Side-chain replacements in a minibinder against a DUF4399 domain protein

The target is a DUF4399 domain-containing protein from Bacteroidota, possibly represented here by a single domain. Its site consists of a β-strand available for backbone pairing, together with neighbouring strands and loops.

Target sequence: MKDTTHAMPMASADIDPLPEVPADANVFFKNLKQGETVISPLTVEMGVTGMSVDSAGIIRQKSGHFHILIDAEDSIPAGVVIGKDSAHLHFGNAQEKTSLSLMPGKHRLALQFADGLHRSYGGKLATTVSIDVKK

Starting binder, 84 residues: GKLIEVEIEDPEWQKEFKKDLKKAKSAKDFEAVIEKYLKDKIKYDDMSDEDRERFYEALKNSKDNQVAFQMENGDVIEIDFERR

Predicted starting complex, target first:
């Protein structure tokens, strides 16, 4: 039993190359705006341009899936394997939306795109939003 | 906090769970549904009254096949229904 709690850093370039990210690729929240007051449960709709959304399991070019980070990092460094826990949610079945029930108050959500082995594409394919969840 | 993953074991279990959720109209009805389907997967008796109420709302109002529910203590319950 070791000290790693959530994400396990991995030098992905030394094993299998992280797929290239097109220069104009981008991730975004489709239905959330910075500073928005929202009601829980909240449907979070997630989008990407320049990449396809596919199930995790194998490495594919121009492909990945979403992770939502709740009150945690703004992004995960490129090549680092993203762990799964209460703050690092995992949408490895190509989900493009989820119902998210958060405690009332302020939250910062990060949307992070990752390859088929859950390695982050880095800050290039990450974005954040701060929201205020109404009681 | 902990991530508590609720896996749907087969299509019939999921169908009956969704049906009973739709029929539930009171907190007591919801508790009975949770006890019937989720007793072995979550510790409902250990949830605060506020978490229980929020959980009812999360399940009742969810429009998606994946639900993530954050508890007061920071734990998250994740339920993945079958995709269509």
């Amino acid at each position: 039993m070791k000290d790693t709690t959530h994400a396990m850093p991995m030098a992905s370039a030394d094993i299998d190359p992280l797929p290239e990210v097109p220069a104009d690729a981008n991730v975004f929240f489709k239905n959330l705006k910075q500073g928005e007051t929202v009601i829980s449960p909240l449907t979070v709709e997630m989008g990407v341009t320049g990449m396809s959304v596919d199930s995790a399991g194998i490495i594919r070019q121009k492909s990945g899936h979403f992770h939502i980070l709740i009150d945690a990092e703004d992004s995960i460094p490129a090549g680092v394997v993203i762990g799964k826990d209460s703050a690092h949610l995992h949408f490895g079945n190509a989900q493009e939306k989820t119902s998210l029930s958060l405690m009332p108050g302020k939250h910062r959500l990060a949307l992070q795109f990752a390859d088929g082995l859950h390695r982050s594409y880095g800050g290039k394919l990450a974005t954040t939003v701060s929201i205020d969840v109404k009681k | 906090g902990k991530l508590i993953e609720v896996e749907i074991e087969d299509p019939e279990w999921q169908k009956e769970f969704k049906k009973d959720l739709k029929k539930a109209k009171s907190a007591k009805d919801f508790e009975a549904v949770i006890e019937k389907y989720l007793k072995d997967k979550i510790k409902y008796d250990d949830m605060s009254d506020e978490d229980r109420e929020r959980f009812y709302e999360a399940l009742k109002n969810s429009k998606d096949n994946q639900v993530a529910f954050q508890m007061e203590n920071g734990d998250v319950i994740e339920i993945d229904f079958e995709r269509r």

The binder's second strand pairs with target Ser99 and Ser101, its first strand lies against the target loop from Lys84 to Ser86, and its third helix reaches target Leu102 and Met103. All structures and outcomes described here come from computation, and none has been measured in an experiment. Each candidate is made from, and compared with, the best design so far, called the incumbent. Replaced residues always belong to the binder.

The first candidate is K2Y+R54F. Lys2 grazes target Ser86, while Arg54 hydrogen-bonds to the backbone of target Leu102 and rests against Met103. Predicted affinity is much lower. Tyr2 remains peripheral, and Phe54 lies against target Lys135 instead. A phenyl ring offers neither the charge nor the hydrogen-bond donors of arginine, which may matter, although either replacement could be responsible.

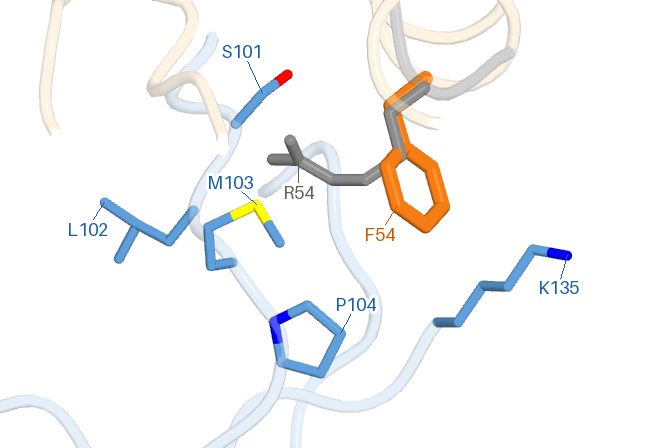
R54F near target Leu102, Met103 and Lys135, with the old side chain gray, the new one orange and target residues blue. These views use one predicted model apiece and draw its polar contacts as dashes; only those that persist from model to model count as bonds in the text.

L3F+R54N changes Arg54 together with Leu3, which sits against target Lys84 and Asp85. This candidate has far lower predicted affinity. Phe3 keeps both neighbours and adds target Ser86, but Asn54 makes no stable contact, and binder Asp64 loses its hydrogen bond to target Thr43. The short, neutral asparagine may be a poor substitute for arginine.

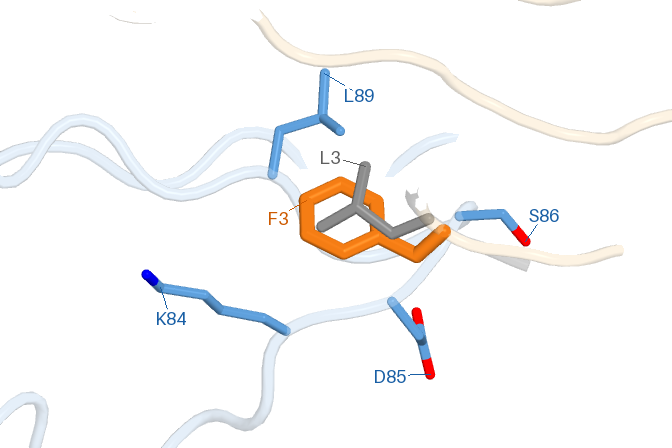
L3F beside target Lys84, Asp85, Ser86 and Leu89.

In R54M+R83Q, the arginine at target Leu102 and Met103 is replaced along with Arg83, a loop residue that brushes target Asn93 and Gln95. Predicted affinity is lower. Met54 only skims target Lys135, and Gln83 has no lasting partner. Methionine preserves much of arginine's reach, so length alone seems insufficient.

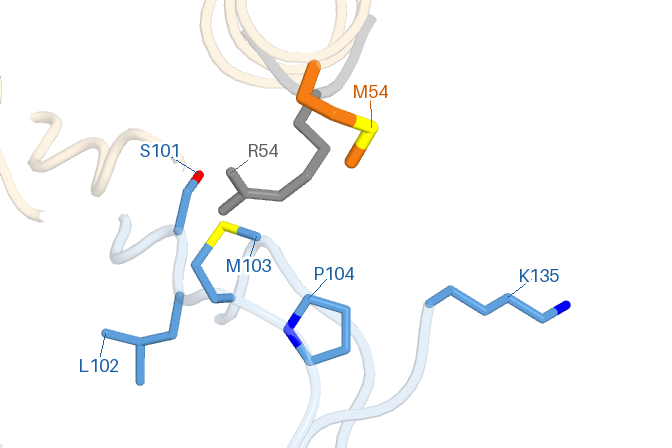
R54M with target Leu102, Met103 and Lys135.

E72M+G74L alters Glu72, a loop residue against target Met103, and Gly74, a third-strand residue in marginal contact with target Ser86. Predicted affinity falls sharply. The binder can no longer be placed with confidence, so no new contacts can be assigned. Glycine allows backbone angles and tight spaces that leucine does not, and position 74 may need that freedom.

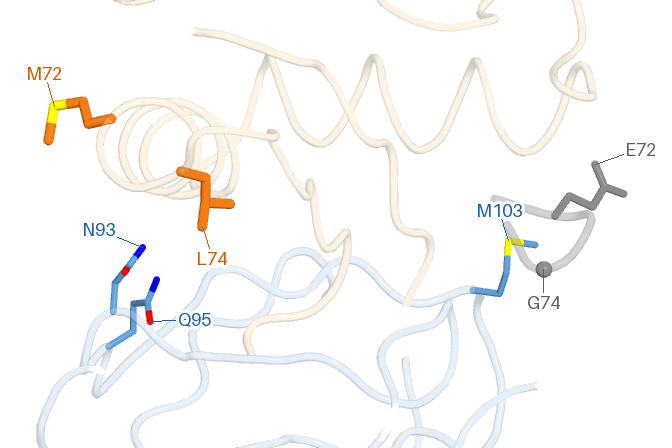
E72M+G74L laid onto the incumbent's pose, with target Asn93, Gln95 and Met103.

D51T+E72M combines the same replacement at Glu72 with one at Asp51, which lightly meets target Met103 from the third helix. Predicted affinity is about unchanged, and the incumbent stays. Met72 still lies against target Met103, while Thr51 has no steady contact. This tolerance points to G74L as the likelier cause of the preceding loss. Binder Arg54 also loses its contacts here, suggesting that they are dispensable.

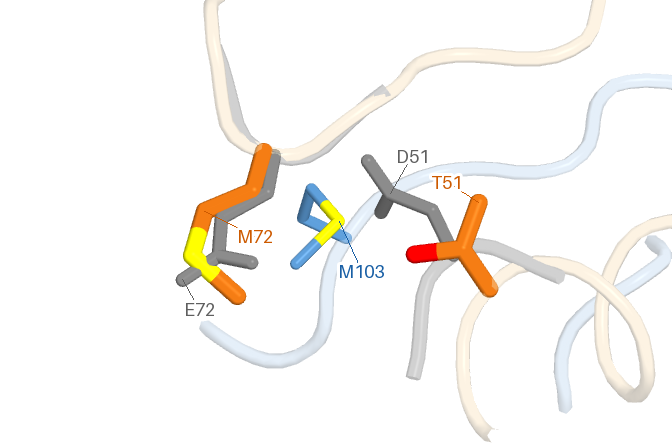
D51T+E72M around target Met103.

L3G+E72N removes the leucine side chain from target Lys84 and Asp85 and shortens the glutamate on target Met103. The result is lower predicted affinity. Asn72 keeps its contact, whereas Gly3 hardly reaches the target loop. Lost packing at position 3 is a plausible cause, and new contacts from binder Ala68 and Glu78 to target Leu89 do not compensate.

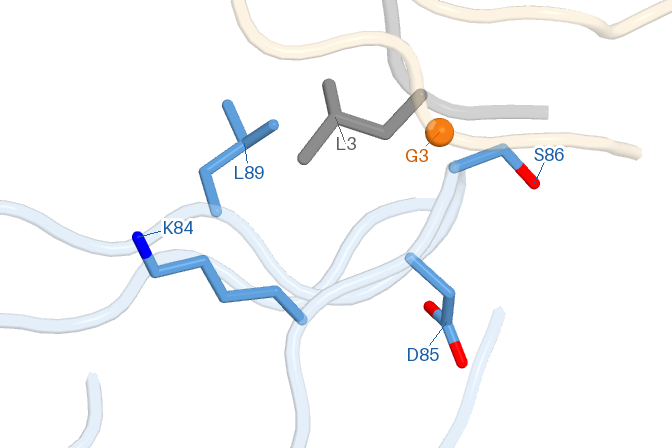
L3G beside target Lys84, Asp85, Ser86 and Leu89.

A58R+R83L replaces two residues with only glancing contacts, helical Ala58 near target Pro41 and Ser101, and Arg83 near target Asn93 and Gln95. Predicted affinity is much lower. Arg58 meets target Pro41 and hydrogen-bonds to Ser99 and Ser101, while Leu83 makes no stable contact and binder Arg54 disengages. Despite its new bonds, the bulky arginine may crowd the space between helix and target.

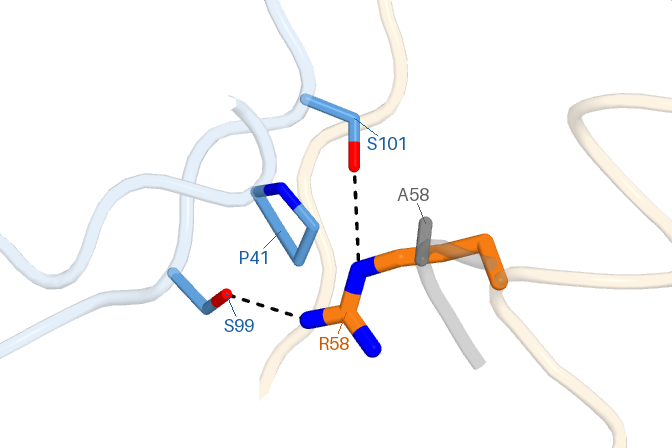
A58R with target Pro41, Ser99 and Ser101.

K2R+E9K involves Lys2, at the edge of target Ser86, and Glu9, a loop residue with no regular target partner. Predicted affinity stays about level. Arg2 and Lys9 are as uninvolved as their predecessors, which probably explains why even a charge reversal at position 9 is tolerated.

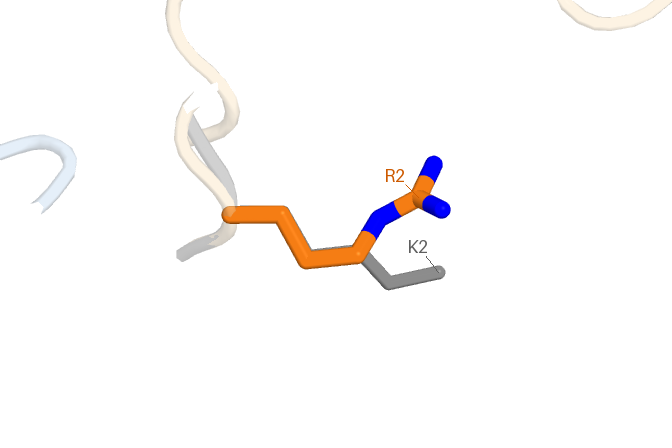
K2R, with no target residue close enough to be drawn.

K2G+L3P changes adjacent first-strand residues, Lys2 near target Ser86 and Leu3 against target Lys84 and Asp85. A large drop in predicted affinity follows. Pro3 meets target His88 instead, and binder Gly1 loses its hydrogen bond to target Ser86. Glycine is flexible and proline lacks an amide hydrogen, so together they may unsettle the strand.

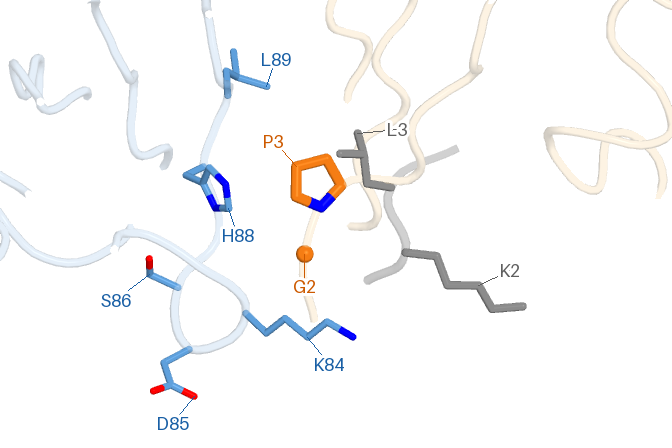
K2G+L3P with target Lys84, Asp85, Ser86 and His88.

K2Q+R54I again replaces the lysine bordering target Ser86 and the arginine bonded to target Leu102. Predicted affinity is far below the incumbent's. Gln2 stays marginal, and Ile54 only grazes target Ser101. A β-branched hydrophobic residue may suit this helical position poorly, although both replacements remove a positive charge and their effects cannot be separated.

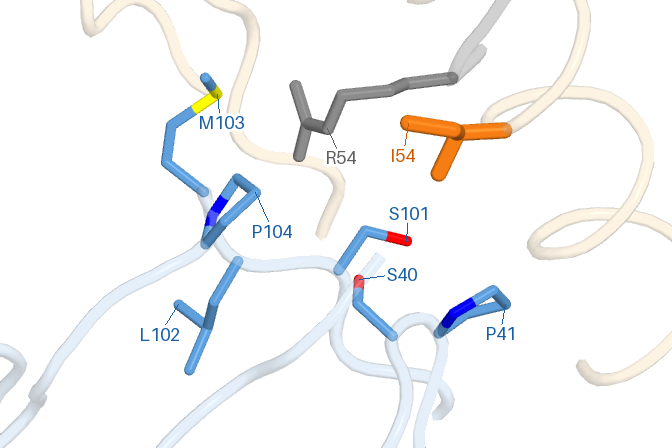
R54I near target Pro41, Ser101, Leu102 and Met103.

E57L+F69P alters Glu57, which brushes target Pro41 from the third helix, and Phe69, which rests on target Ser101 from the second strand. Predicted affinity is much lower, and no reliable arrangement of the complex emerges. Proline is the likelier cause, because it would distort the strand between binder Ala68 and Gln70, both of which pair with the target backbone.

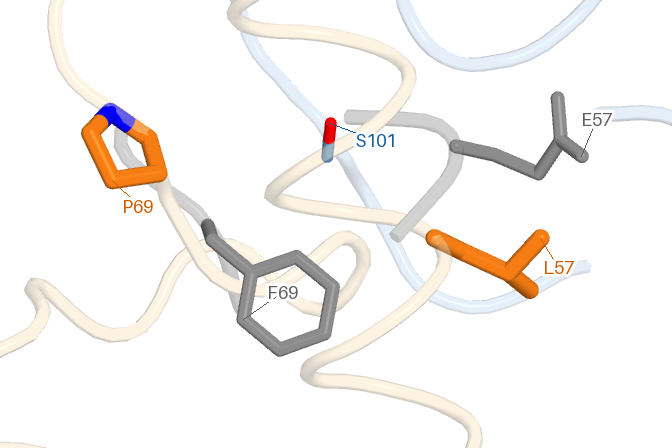
E57L+F69P laid onto the incumbent's pose, with target Ser101.

In M71L+V76H, the outgoing second-strand methionine skims target Met103 and the third-strand valine lies against target Ser86. Predicted affinity drops steeply. Leu71 remains peripheral, while His76 hydrogen-bonds to the backbone of target Ser86 and reaches Leu89. Elsewhere, binder Arg54 disengages and binder Asp64 leaves target Lys97. The larger histidine may shift the binder's seating, though M71L could also contribute.

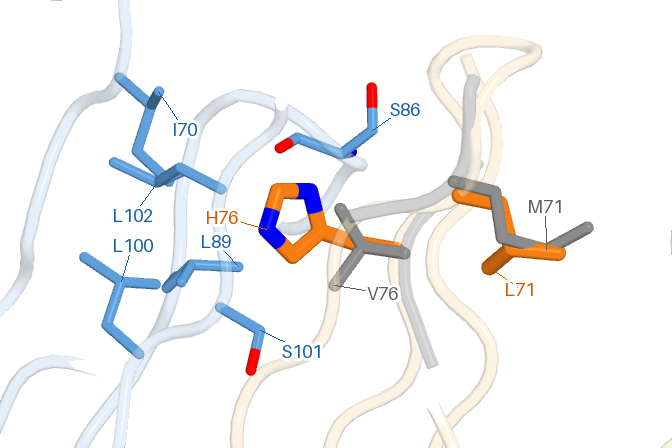
M71L+V76H with target Ser86, Leu89 and Leu100 to Leu102.

G1P+E5M replaces Gly1, whose backbone hydrogen-bonds to target Ser86, and Glu5, which forms a salt bridge with target Lys84. There is no clear change in predicted affinity. Both interactions give way to faint contacts. They apparently contribute little, as is common for polar pairs that compete with water.

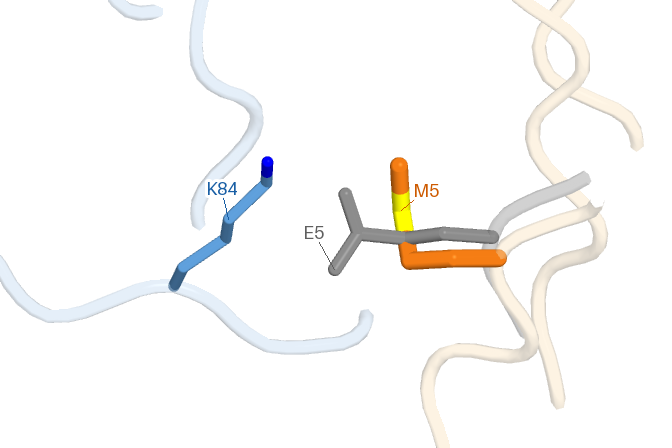
E5M beside target Lys84.

D64T+Q66N acts at the entrance to the second strand. Asp64 lies along target Lys97 to Ser99 and hydrogen-bonds to Thr43 and the Ser99 backbone. Gln66 touches target Phe91 and bonds through its backbone to Thr98 and Ser99. Predicted affinity is higher, and this candidate becomes the incumbent. Thr64 keeps the bond to target Ser99 but not to Thr43. Asn66 retains the earlier contacts and adds packing and a side-chain hydrogen bond to target Thr98, while binder Asp80 gains a bond to target Gln95. Compact, neutral polar groups may fit this polar strand more closely, but neither replacement can be credited alone.

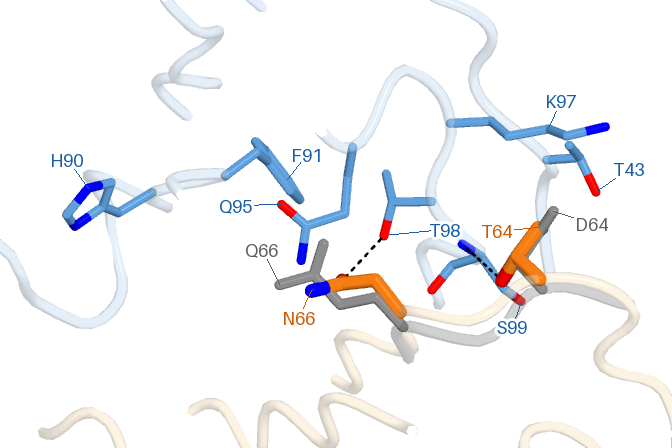
D64T+Q66N with target Thr43, Phe91, Lys97, Thr98 and Ser99.

With Thr64 and Asn66 carried forward, S62A+E78S changes Ser62, a loop residue just touching target Ser99, and Glu78, which skirts target Leu89 to Phe91 from the third strand. Predicted affinity is similar. Ala62 stays marginal and Ser78 has no steady contact, so there was probably little to lose.

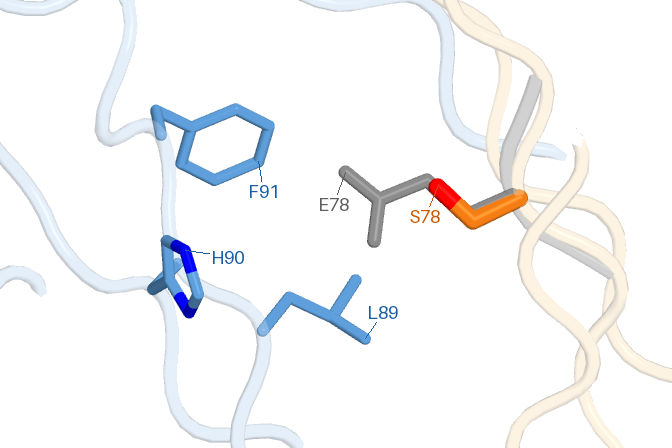
E78S near target Leu89, His90 and Phe91.

R54K+R83Q replaces arginines that, in this incumbent, hydrogen-bond to the backbones of target Leu102 and Ala94, respectively. Predicted affinity holds about steady, although neither new residue keeps a stable contact. The contrast with R54M+R83Q suggests that positive charge at position 54 matters more than a particular bond. The two candidates derive from different incumbents, however, and the contacts do not explain the difference.

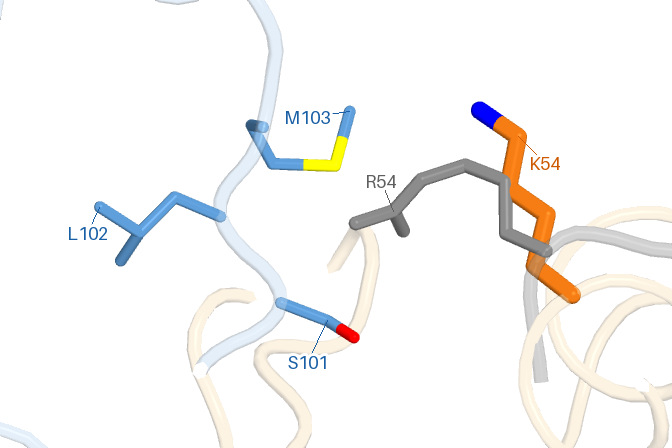
R54K with target Ser101, Leu102 and Met103.

Q70M+R83M changes the arginine at target Ala94 along with Gln70, which pairs with target Ser101, lies against Leu102 and Met103, and hydrogen-bonds to the Met103 backbone. Predicted affinity is essentially the same. Met70 preserves the pairing and sits against target Ile70 and Leu102, while Met83 has no lasting partner. Nonpolar packing may offset the lost hydrogen bonds.

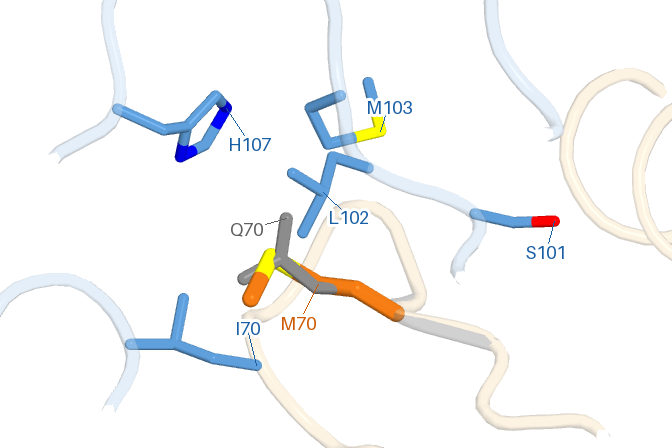
Binder Q70M among target Ile70, Ser101, Leu102, Met103 and His107.

E7D+A68V alters Glu7, which grazes target Asn93 from the first strand, and Ala68, which engages target Ser99 and Ser101 through backbone bonds alone. The candidate has higher predicted affinity and becomes the incumbent, with both replacements carried forward. Val68 keeps the pairing and adds packing against target Leu89 and Leu100, whereas Asp7 makes no stable contact. Binder Arg54 gains contacts with target Ser101 and Met103, and binder Asn61 with target Pro41. Valine favors strands and plausibly fills hydrophobic space left by alanine, though its effect is not isolated from that of E7D.

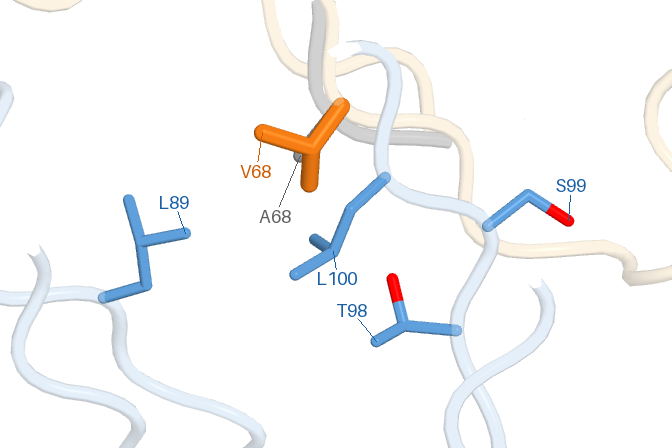
A68V with target Leu89, Thr98, Ser99 and Leu100.

Q70V+E78Q replaces the glutamine spanning target Ser101 to Met103 and the glutamate that now only brushes target His90. Predicted affinity changes little, leaving the incumbent in place. Val70 keeps the pairing and the contact with target Leu102 but gives up Met103, while Gln78 hydrogen-bonds to the backbone of target His90. Gains and losses here and elsewhere may roughly cancel.

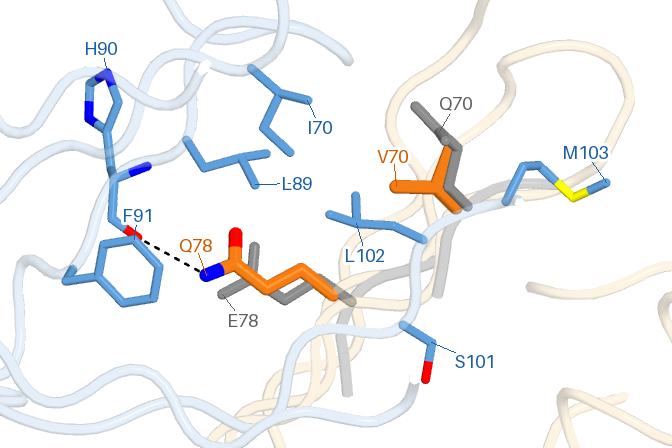
Q70V+E78Q with target Ile70, His90, Ser101, Leu102 and Met103.

The best design overall carries E7D+D64T+Q66N+A68V. It has higher predicted affinity than the starting binder and a confidently modelled interface.

Final binder: GKLIEVDIEDPEWQKEFKKDLKKAKSAKDFEAVIEKYLKDKIKYDDMSDEDRERFYEALKNSKTNNVVFQMENGDVIEIDFERR

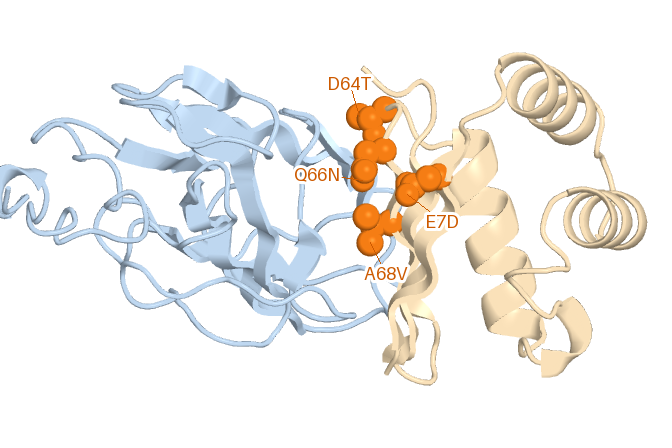
The whole final complex, with the target pale blue, the binder pale orange and side chains that differ from the start as orange spheres.

Against this target, the predictions favor an intact second strand, with binder positions 66, 68 and 70 paired to the backbone of target Ser99 and Ser101. The preferred combination places compact, neutral polar side chains at 64 and 66, beside target Thr98, and a small branched hydrophobic one at 68, against target Leu89 and Leu100. Binder position 70 accepts glutamine, methionine or valine, each preserving the pairing. On the binder's flanks, the predictions favor arginine or lysine at 54 and retention of leucine at 3, while positions 1, 5, 72, 78 and 83 appear more permissive.

Because replacements come in pairs, the warnings are inferences. The predictions argue against proline in the binder's first two strands, neutral residues at 54 and perhaps at 2, and bulky substitutes for binder Ala58, Gly74 or Val76, even where the larger side chain adds hydrogen bonds.